The target is a fungal lipase-type domain-containing protein from Flammeovirga, possibly just one domain of it. The site is a β-strand together with the helix and loops that flank it.

Target sequence: MNNNPIVYKYYSKGIECIINYDDGILNIEFHPTNKVYYWLIKRLNTQKKNGIHSGYLKSFLLISKNLWKEQNNLLIAAEQVNVIGFGVGGAIAKLFCLEYFRRYHQTSSIVTYDSPIPFDDAKLEEFNTAVHHQRHYIFGLNLVNNFRWRVIKQMFTPKLKLKRNEM

Starting minibinder, 84 residues: MTRTERALAALRALIARGEPVELAEEDLRELARALSEEFGSEFAPPSPPKRLVGSRDGDRREAVFEFVDPRGRTAEYVLVLDAS

Predicted starting complex, target first:
Amino acid sequence: MNNNPIVYKYYSKGIECIINYDDGILNIEFHPTNKVYYWLIKRLNTQKKNGIHSGYLKSFLLISKNLWKEQNNLLIAAEQVNVIGFGVGGAIAKLFCLEYFRRYHQTSSIVTYDSPIPFDDAKLEEFNTAVHHQRHYIFGLNLVNNFRWRVIKQMFTPKLKLKRNEM
Amino acid sequence: MTRTERALAALRALIARGEPVELAEEDLRELARALSEEFGSEFAPPSPPKRLVGSRDGDRREAVFEFVDPRGRTAEYVLVLDAS
Repeated sequence: MNNNPIVYKYYSKGIECIINYDDGILNIEFHPTNKVYYWLIKRLNTQKKNGIHSGYLKSFLLISKNLWKEQNNLLIAAEQVNVIGFGVGGAIAKLFCLEYFRRYHQTSSIVTYDSPIPFDDAKLEEFNTAVHHQRHYIFGLNLVNNFRWRVIKQMFTPKLKLKRNEM
Repeated sequence: MTRTERALAALRALIARGEPVELAEEDLRELARALSEEFGSEFAPPSPPKRLVGSRDGDRREAVFEFVDPRGRTAEYVLVLDAS
């Protein structure tokens, strides 16, 4: 029996996909490689197509162009599929989970870090069906515009400093 | 105080404790709603929240919202805040 992990990589404009298979566990990672490109996509391609952000959908279709055919045997054989996404790569990861469920009728697990949601409400519910466990890390810089982030920072910072000022 | 300010104050208090806190279902829903309004591009829980847990990982504090739907799917939203 072959115990060596198998690694595949896919590249497209602004996204890298890394696939690791080891002993029935398939781990799929989506990493952004160009922040300026995704800043432009976010601002220019905001229109949703069938409930999905068109810019993220286009990026997903490009990075996954050959993935489904080339990795079909691994996707069928996998006992567990874990998907990981960073920043806008997490929006791509969410699209992957939805498409994986549609194609293979199996759920996956997902972890994202500071990742936008590429769905309207109806598609989001479909995505929620497609994953059996999801965990989303949200760091303050990506969650709030300047006004709302100031409120959150004030909640955690000023009162301790005032108490330490001695007269 | 606005509903949003009350919800955020509850979140701050939870994080300061660093341990699980049971809130009434209505308070959890309001907190989740307020967070969805503030962070809606990234925070969109699949169901009403079941539990809110405070946690520490070194100098980092986390507020973990836990959700379970009737089909047994689970979701966790982890708000990560640096100590200040």

All structures, and the effect of every substitution, come from computational prediction rather than measurement.

At the start, the binder's third strand pairs with the target's backbone from His132 to Ile138, through Thr74, Glu76, Val78 and Val80. A binder loop spanning Ser41 to Pro46 lies against target Ile117, Ile138 and Asn128. Each mutant is made from, and compared with, the template, meaning the best design so far.

The first mutant combines p.Phe39Met, at a loop residue with no steady contact, and p.Glu62Tyr, at a second-strand residue that grazes target Tyr137. It is computed to be strongly unfavorable. No reliable pose emerges, and the old contacts do not explain why.

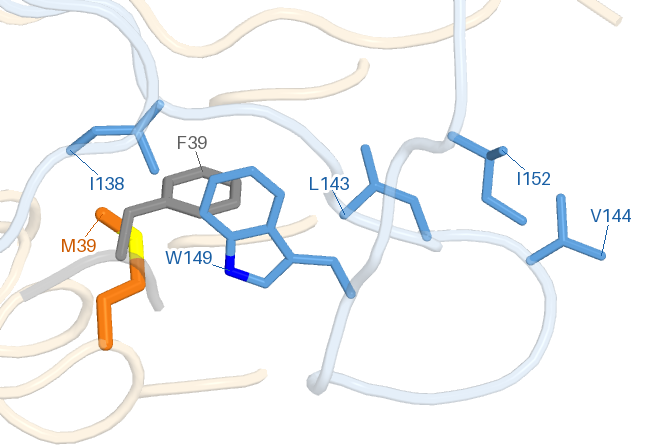
p.Phe39Met, with the old side chain gray, the new one orange, and target residues including Ile138, Leu143 and Trp149 blue. Each close-up shows one of several predicted models, with close polar atoms joined by dashes; the description keeps to bonds found in a majority of the models.

Next, p.Thr4Ile alters a first-helix position outside the interface, while p.Arg73Asn replaces a third-strand arginine that hydrogen-bonds to the backbone of target Thr129 and Val131 and rests on His132. The pair is computed to be favorable and becomes the template. In a shifted pose, Asn73 keeps target His132 and bonds to the backbone of Asn128. A short amide may fit the helix end better, though Ile4, still without contacts, could contribute through the fold.

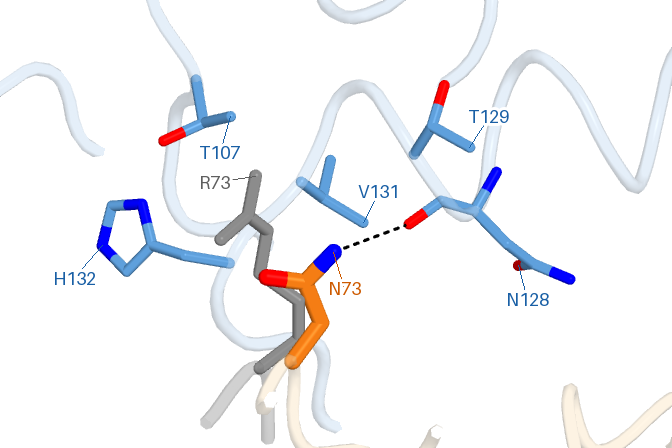
p.Arg73Asn with target Asn128, Thr129, Val131 and His132.

With p.Leu35Glu in the second helix and p.Arg60Leu in the second strand, neither old residue steadily touches the target. The computed effect is very unfavorable. Glu35 reaches target Trp149 and Arg150, bonding to the latter's backbone, but the binder shifts and its loop loses contacts with target Ile117 and Ile138, apparently a poor exchange.

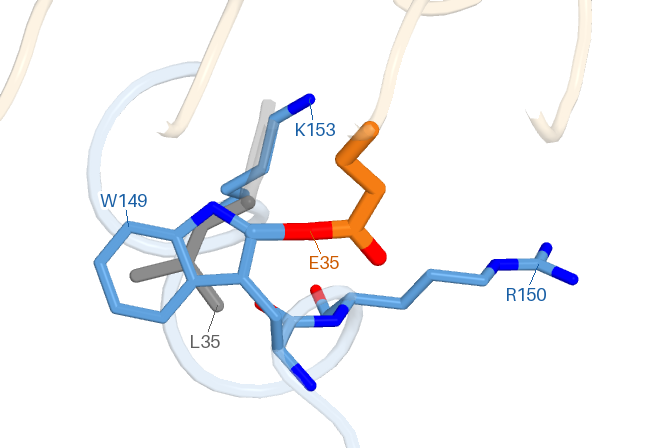
p.Leu35Glu with target Trp149 and Arg150, the old binder laid onto the new pose.

The substitution p.Leu11Tyr, at a noncontacting first-helix position, comes with p.Tyr77Lys, which removes a third-strand ring lying on target His136. This mutant is computed to be strongly unfavorable and has no dependable pose. Lysine may replace the flat ring poorly, or Tyr11 may crowd the binder's fold.

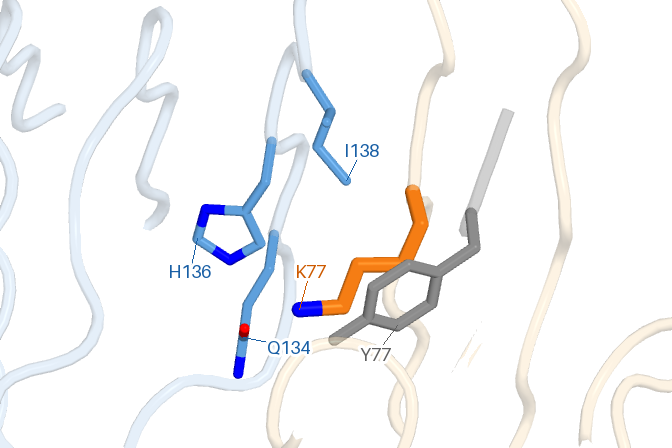
p.Tyr77Lys with target Gln134, His136 and Ile138.

In p.Ala44Ser with p.Leu79Glu, the loop alanine brushes target Ile117 and Leu124, and the strand leucine sits against target Ile138 and Leu141. The result is computed to be highly unfavorable, with no convincing placement. A carboxylate facing that hydrophobic patch is a plausible cause.

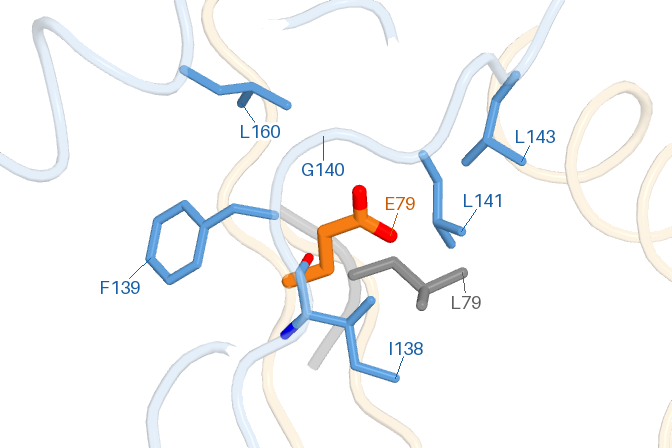
p.Leu79Glu with target Ile138 and Leu141, the mutant laid onto the template's pose.

Another mutant pairs p.Arg12Gln, where the first helix grazes target Asn146, with p.Pro46Tyr, where the loop rests on target Asn128. It is computed to be markedly unfavorable. Gln12 makes no steady contact, and although Tyr46 hydrogen-bonds to target Asn128 and Gln134, binder Ser41 loses its backbone bond to target Ile117. Proline may be holding the loop in shape.

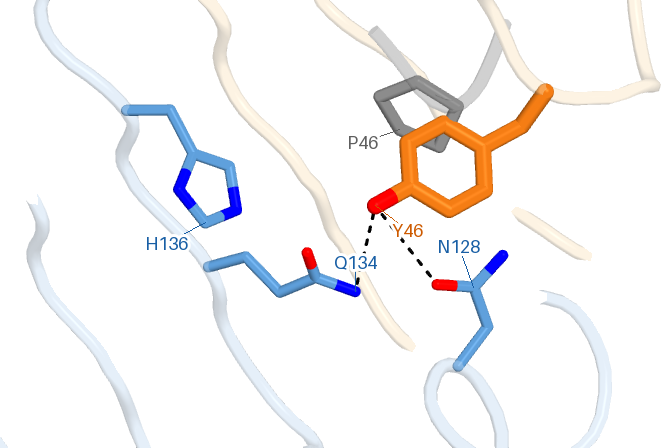
p.Pro46Tyr with target Asn128, Gln134 and His136.

The pair p.Leu11Phe and p.Tyr77Pro revisits the noncontacting leucine and the ring on target His136. Computed to be strongly unfavorable, it yields no trustworthy pose. Proline lacks both the aromatic ring and a backbone NH, so it probably distorts the pairing strand, though Phe11 may share the blame.

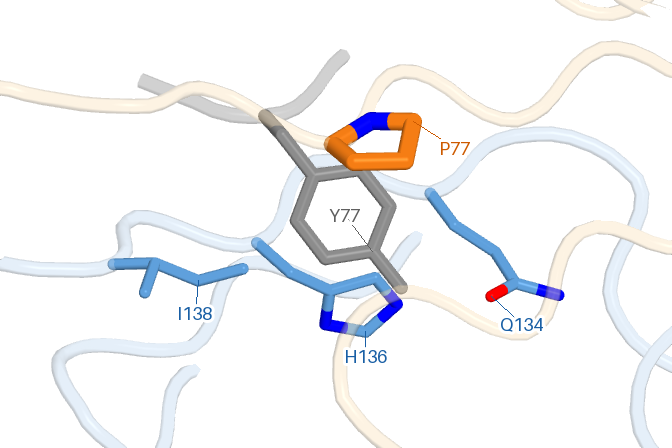
p.Tyr77Pro with target Gln134, His136 and Ile138.

Then p.Asp59Gln changes a loop residue outside the interface, and p.Leu81Gln a third-strand residue touching target Leu143. Together they are computed to be unfavorable. Gln81 only skims target Asn142, while the binder's second helix moves onto target Phe147. Lost hydrophobic packing may matter in this template.

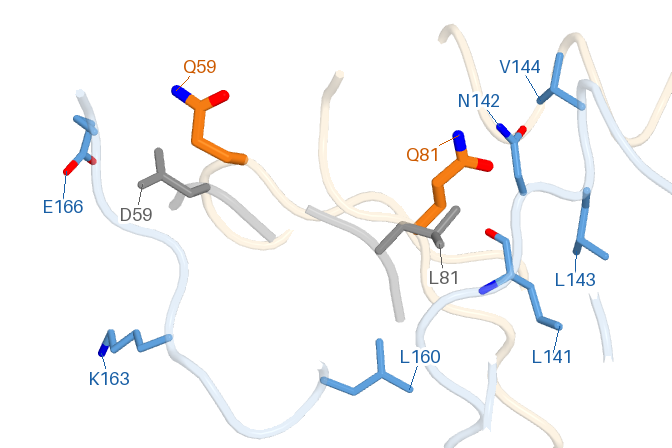
p.Leu81Gln and p.Asp59Gln with target Leu141, Asn142 and Leu143.

Neither p.Leu31Lys, in the second helix, nor p.Ser84Tyr, at the C-terminus, removes a steady contact. The combination is computed to be very unfavorable. Tyr84 grazes target Met155, and binder Asn73 loses its bond to target Asn128 as the pose moves. Lysine may disturb the binder's own helix packing.

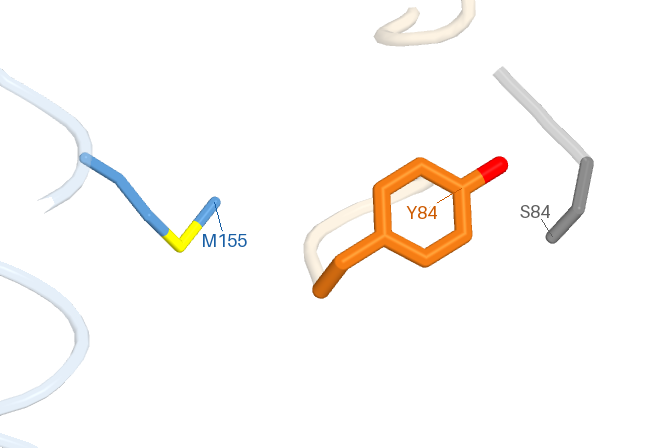
p.Ser84Tyr with target Met155, the old binder laid onto the new pose.

In another mutant, p.Leu35Ala trims a noncontacting helix residue and p.Glu62Lys reverses the charge that brushes target Tyr137. This is computed to be about neutral, and the template stays. Neither new residue holds a contact, though the shifted binder loop gains packing against target Asp114, Ile117 and Ile138. Neither original side chain seems essential.

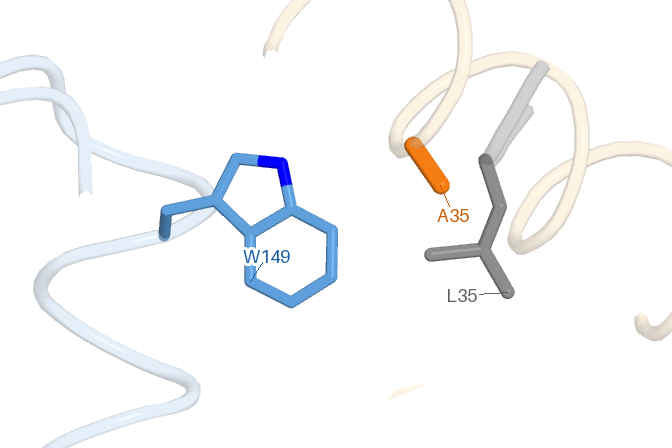
p.Leu35Ala with target Trp149.

Within the loop, p.Ser41Asp changes the residue whose backbone bonds to target Ile117, and p.Ala44Arg the one lightly touching target Ile117 and Leu124. The mutant is computed to be favorable and is carried forward as the template. Asp41 keeps the backbone bond. Arg44 lies along target Ile117 and Leu124, hydrogen-bonds to the Phe119 backbone and forms a salt bridge with Asp121. Its aliphatic stem and charged tip appear well matched to a hydrophobic patch with an acidic rim.

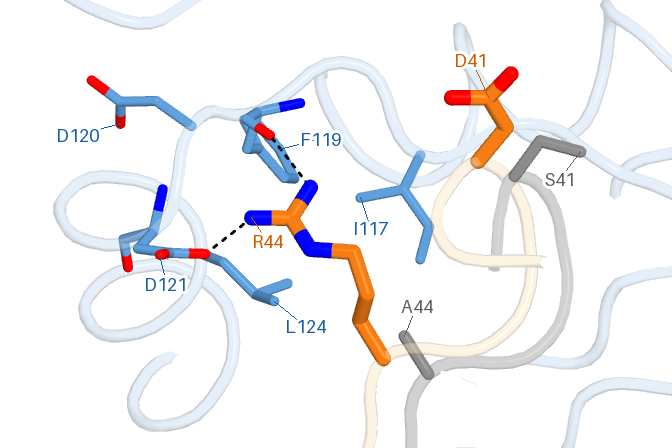
p.Ala44Arg and p.Ser41Asp with target Ile117, Phe119, Asp121 and Leu124.

Those same positions, with the contacts just described, now take p.Asp41Ser and p.Arg44Met. The computed outcome is unfavorable. Met44 settles on target Ile138 instead, and Ser41 merely brushes target Ile117. Methionine offers length without a charged tip, which probably leaves the loop less anchored.

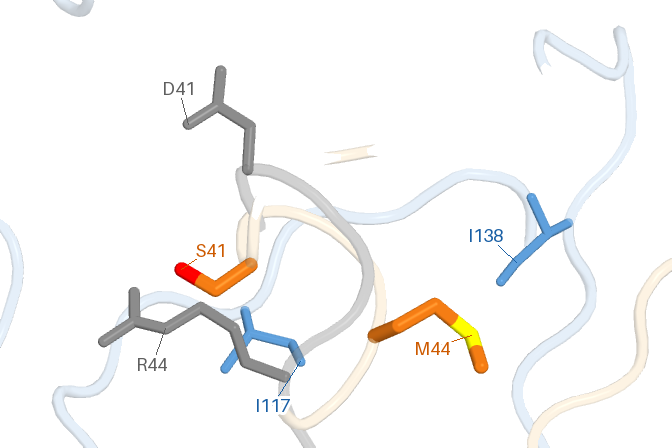
p.Arg44Met and p.Asp41Ser with target Ile117 and Ile138, the old binder laid onto the new pose.

With p.Asp41Thr and p.Arg44Ile, β-branched residues replace both of these partners of target Ile117. This is computed to be unfavorable. Ile44 moves to target Ile138, Thr41 disengages, and binder Glu42 takes over the backbone bond. The loop seems to slip when the arginine's polar contacts go.

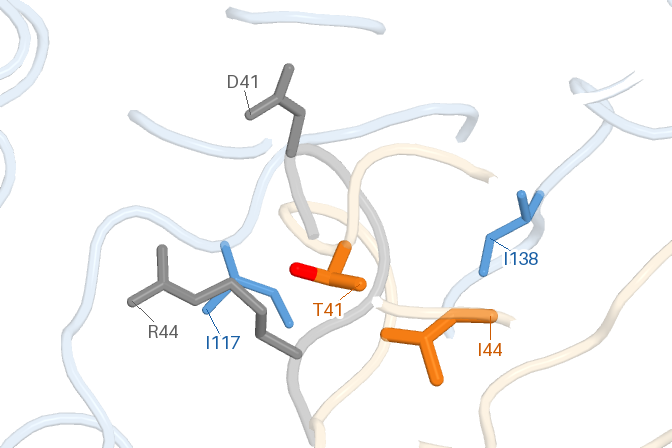
p.Arg44Ile and p.Asp41Thr with target Ile117 and Ile138, the old binder laid onto the new pose.

Elsewhere, p.Glu5Val alters a noncontacting first-helix residue and p.Asp69Tyr a second-strand residue grazing target Asn128. The pair is computed to be unfavorable. Val5 skims target Met155 and Tyr69 packs against and bonds to target Asn128, but binder Pro46 and Arg71 lose their hold on the target helix. The tyrosine may displace more than it adds.

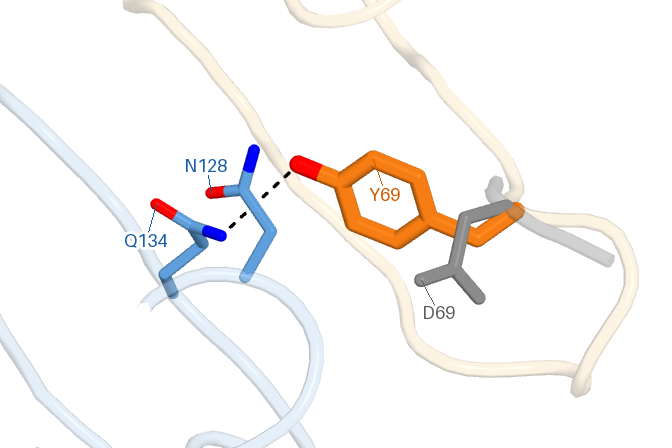
p.Asp69Tyr with target Asn128 and Gln134, the old binder laid onto the new pose.

Next come p.Arg71Met, at a loop residue resting on target Thr129, and p.Val80Leu, at a strand residue that pairs with target Ile138 and touches Phe139. Their effect is computed to be unfavorable. Leu80 preserves the valine's contacts, whereas Met71 lets go and binder Asn73 loses its bond to target Asn128. That points tentatively to position 71.

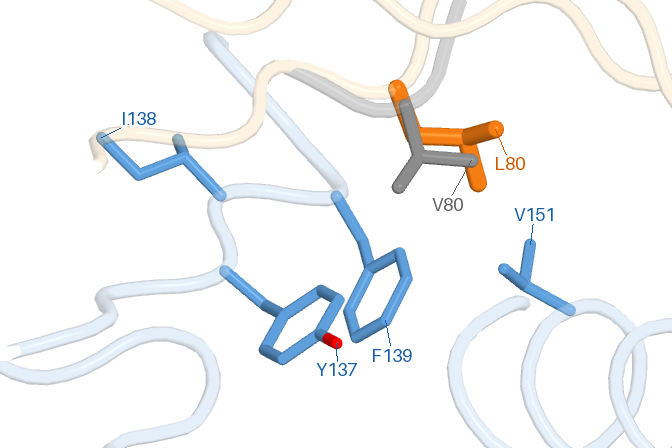
p.Val80Leu with target Tyr137, Ile138 and Phe139.

The reversion p.Asp41Ser, at the backbone bond to target Ile117, is combined with p.Leu81Gln, whose leucine has no steady contact in this template. The mutant is computed to be essentially neutral and is not adopted. Ser41 keeps the bond, and Gln81 meets target Asn142. This suggests that Arg44 supplies most of the earlier loop gain, and that Leu81 matters little once out of contact.

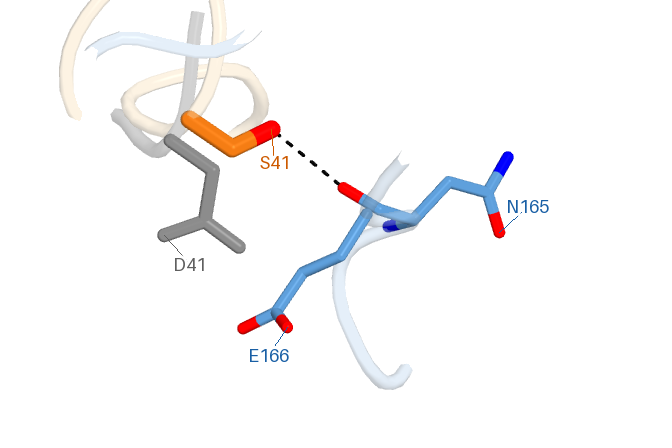
p.Asp41Ser with target Asn165 and Glu166, the old binder laid onto the new pose.

Two aspartates, p.Pro46Asp and p.Asn73Asp, replace the proline resting on target Asn128 and the asparagine bonded to its backbone. They are computed to be strongly unfavorable. Asp46 hydrogen-bonds to target Asn128, but Asp73 retains only its packing on target His132. A carboxylate cannot donate a hydrogen bond to a backbone carbonyl, which may compound the loss of proline.

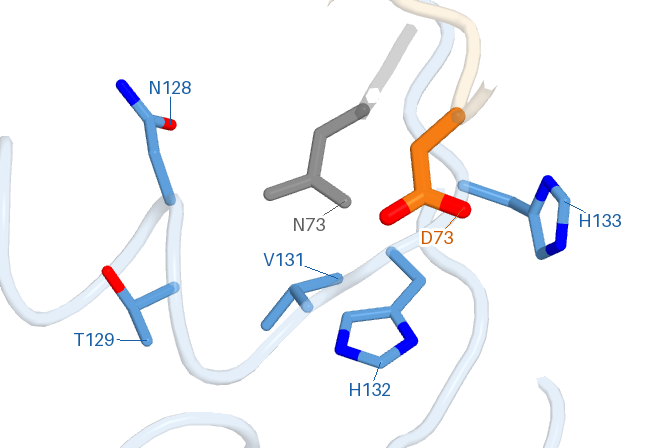
p.Asn73Asp with target Asn128, Thr129 and His132.

In p.Arg44Ile with p.Pro46Tyr, the binder gives up the arginine bridging to target Asp121 and the proline on target Asn128. The change is computed to be unfavorable. Ile44 again finds target Ile138, Tyr46 has no steady partner, and binder Asp41 trades its backbone bond with target Ile117 for a hydrogen bond to Tyr56. Both original residues probably help position the loop.

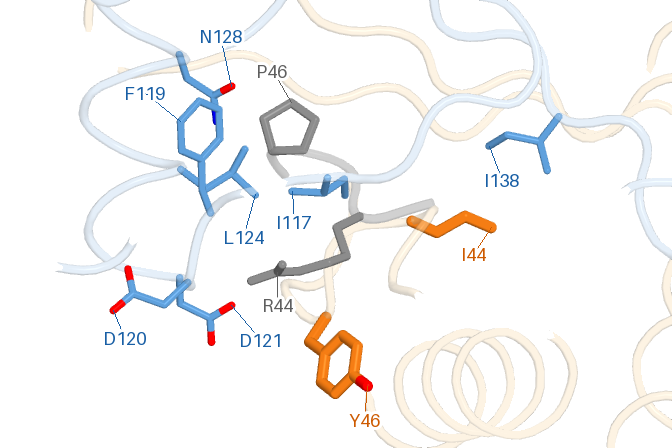
p.Arg44Ile and p.Pro46Tyr with target Ile117, Asp121, Asn128 and Ile138.

The best design overall carries p.Thr4Ile, p.Ser41Asp, p.Ala44Arg and p.Arg73Asn. It is computed to be far more favorable than the start, with a confidently predicted interface.

Final sequence: MTRIERALAALRALIARGEPVELAEEDLRELARALSEEFGDEFRPPSPPKRLVGSRDGDRREAVFEFVDPRGNTAEYVLVLDAS

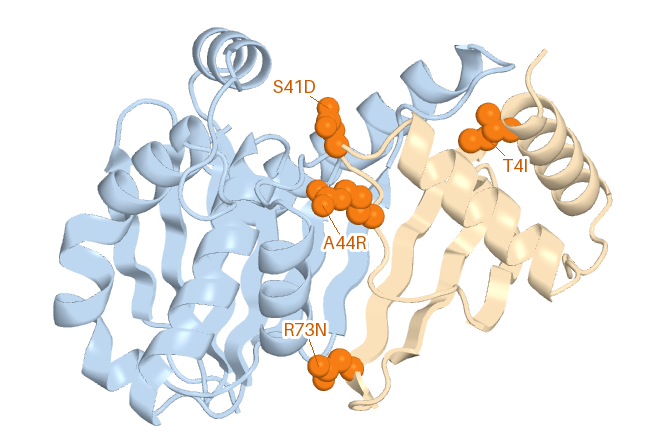
The final complex, with the target pale blue, the binder pale orange and side chains that differ from the start as orange spheres.

The predictions favor a binder that extends the target's strand through backbone bonds from positions 74, 76, 78 and 80. Along it, Thr74 hydrogen-bonds to target His133, acidic Glu76 meets target Arg135 and aromatic Tyr77 covers target His136, while hydrophobic Val78, Leu79 and Val80 lie against target Tyr137, Ile138, Phe139 and Leu141.

Beside the strand, they favor arginine at 44 reaching target Asp121, a backbone bond from aspartate or serine at 41 to target Ile117, and Pro46, Arg71 and a short hydrogen-bond donor at 73 around the target helix. Because substitutions come in pairs, these individual preferences remain inferences. The predictions argue against charge at 79, lysine or proline at 77, an acid at 73, a purely hydrophobic replacement for Arg44, and charges in place of helical Leu31 or Leu35. New contacts that pull the loop from its seat tend to cost more than they are predicted to gain.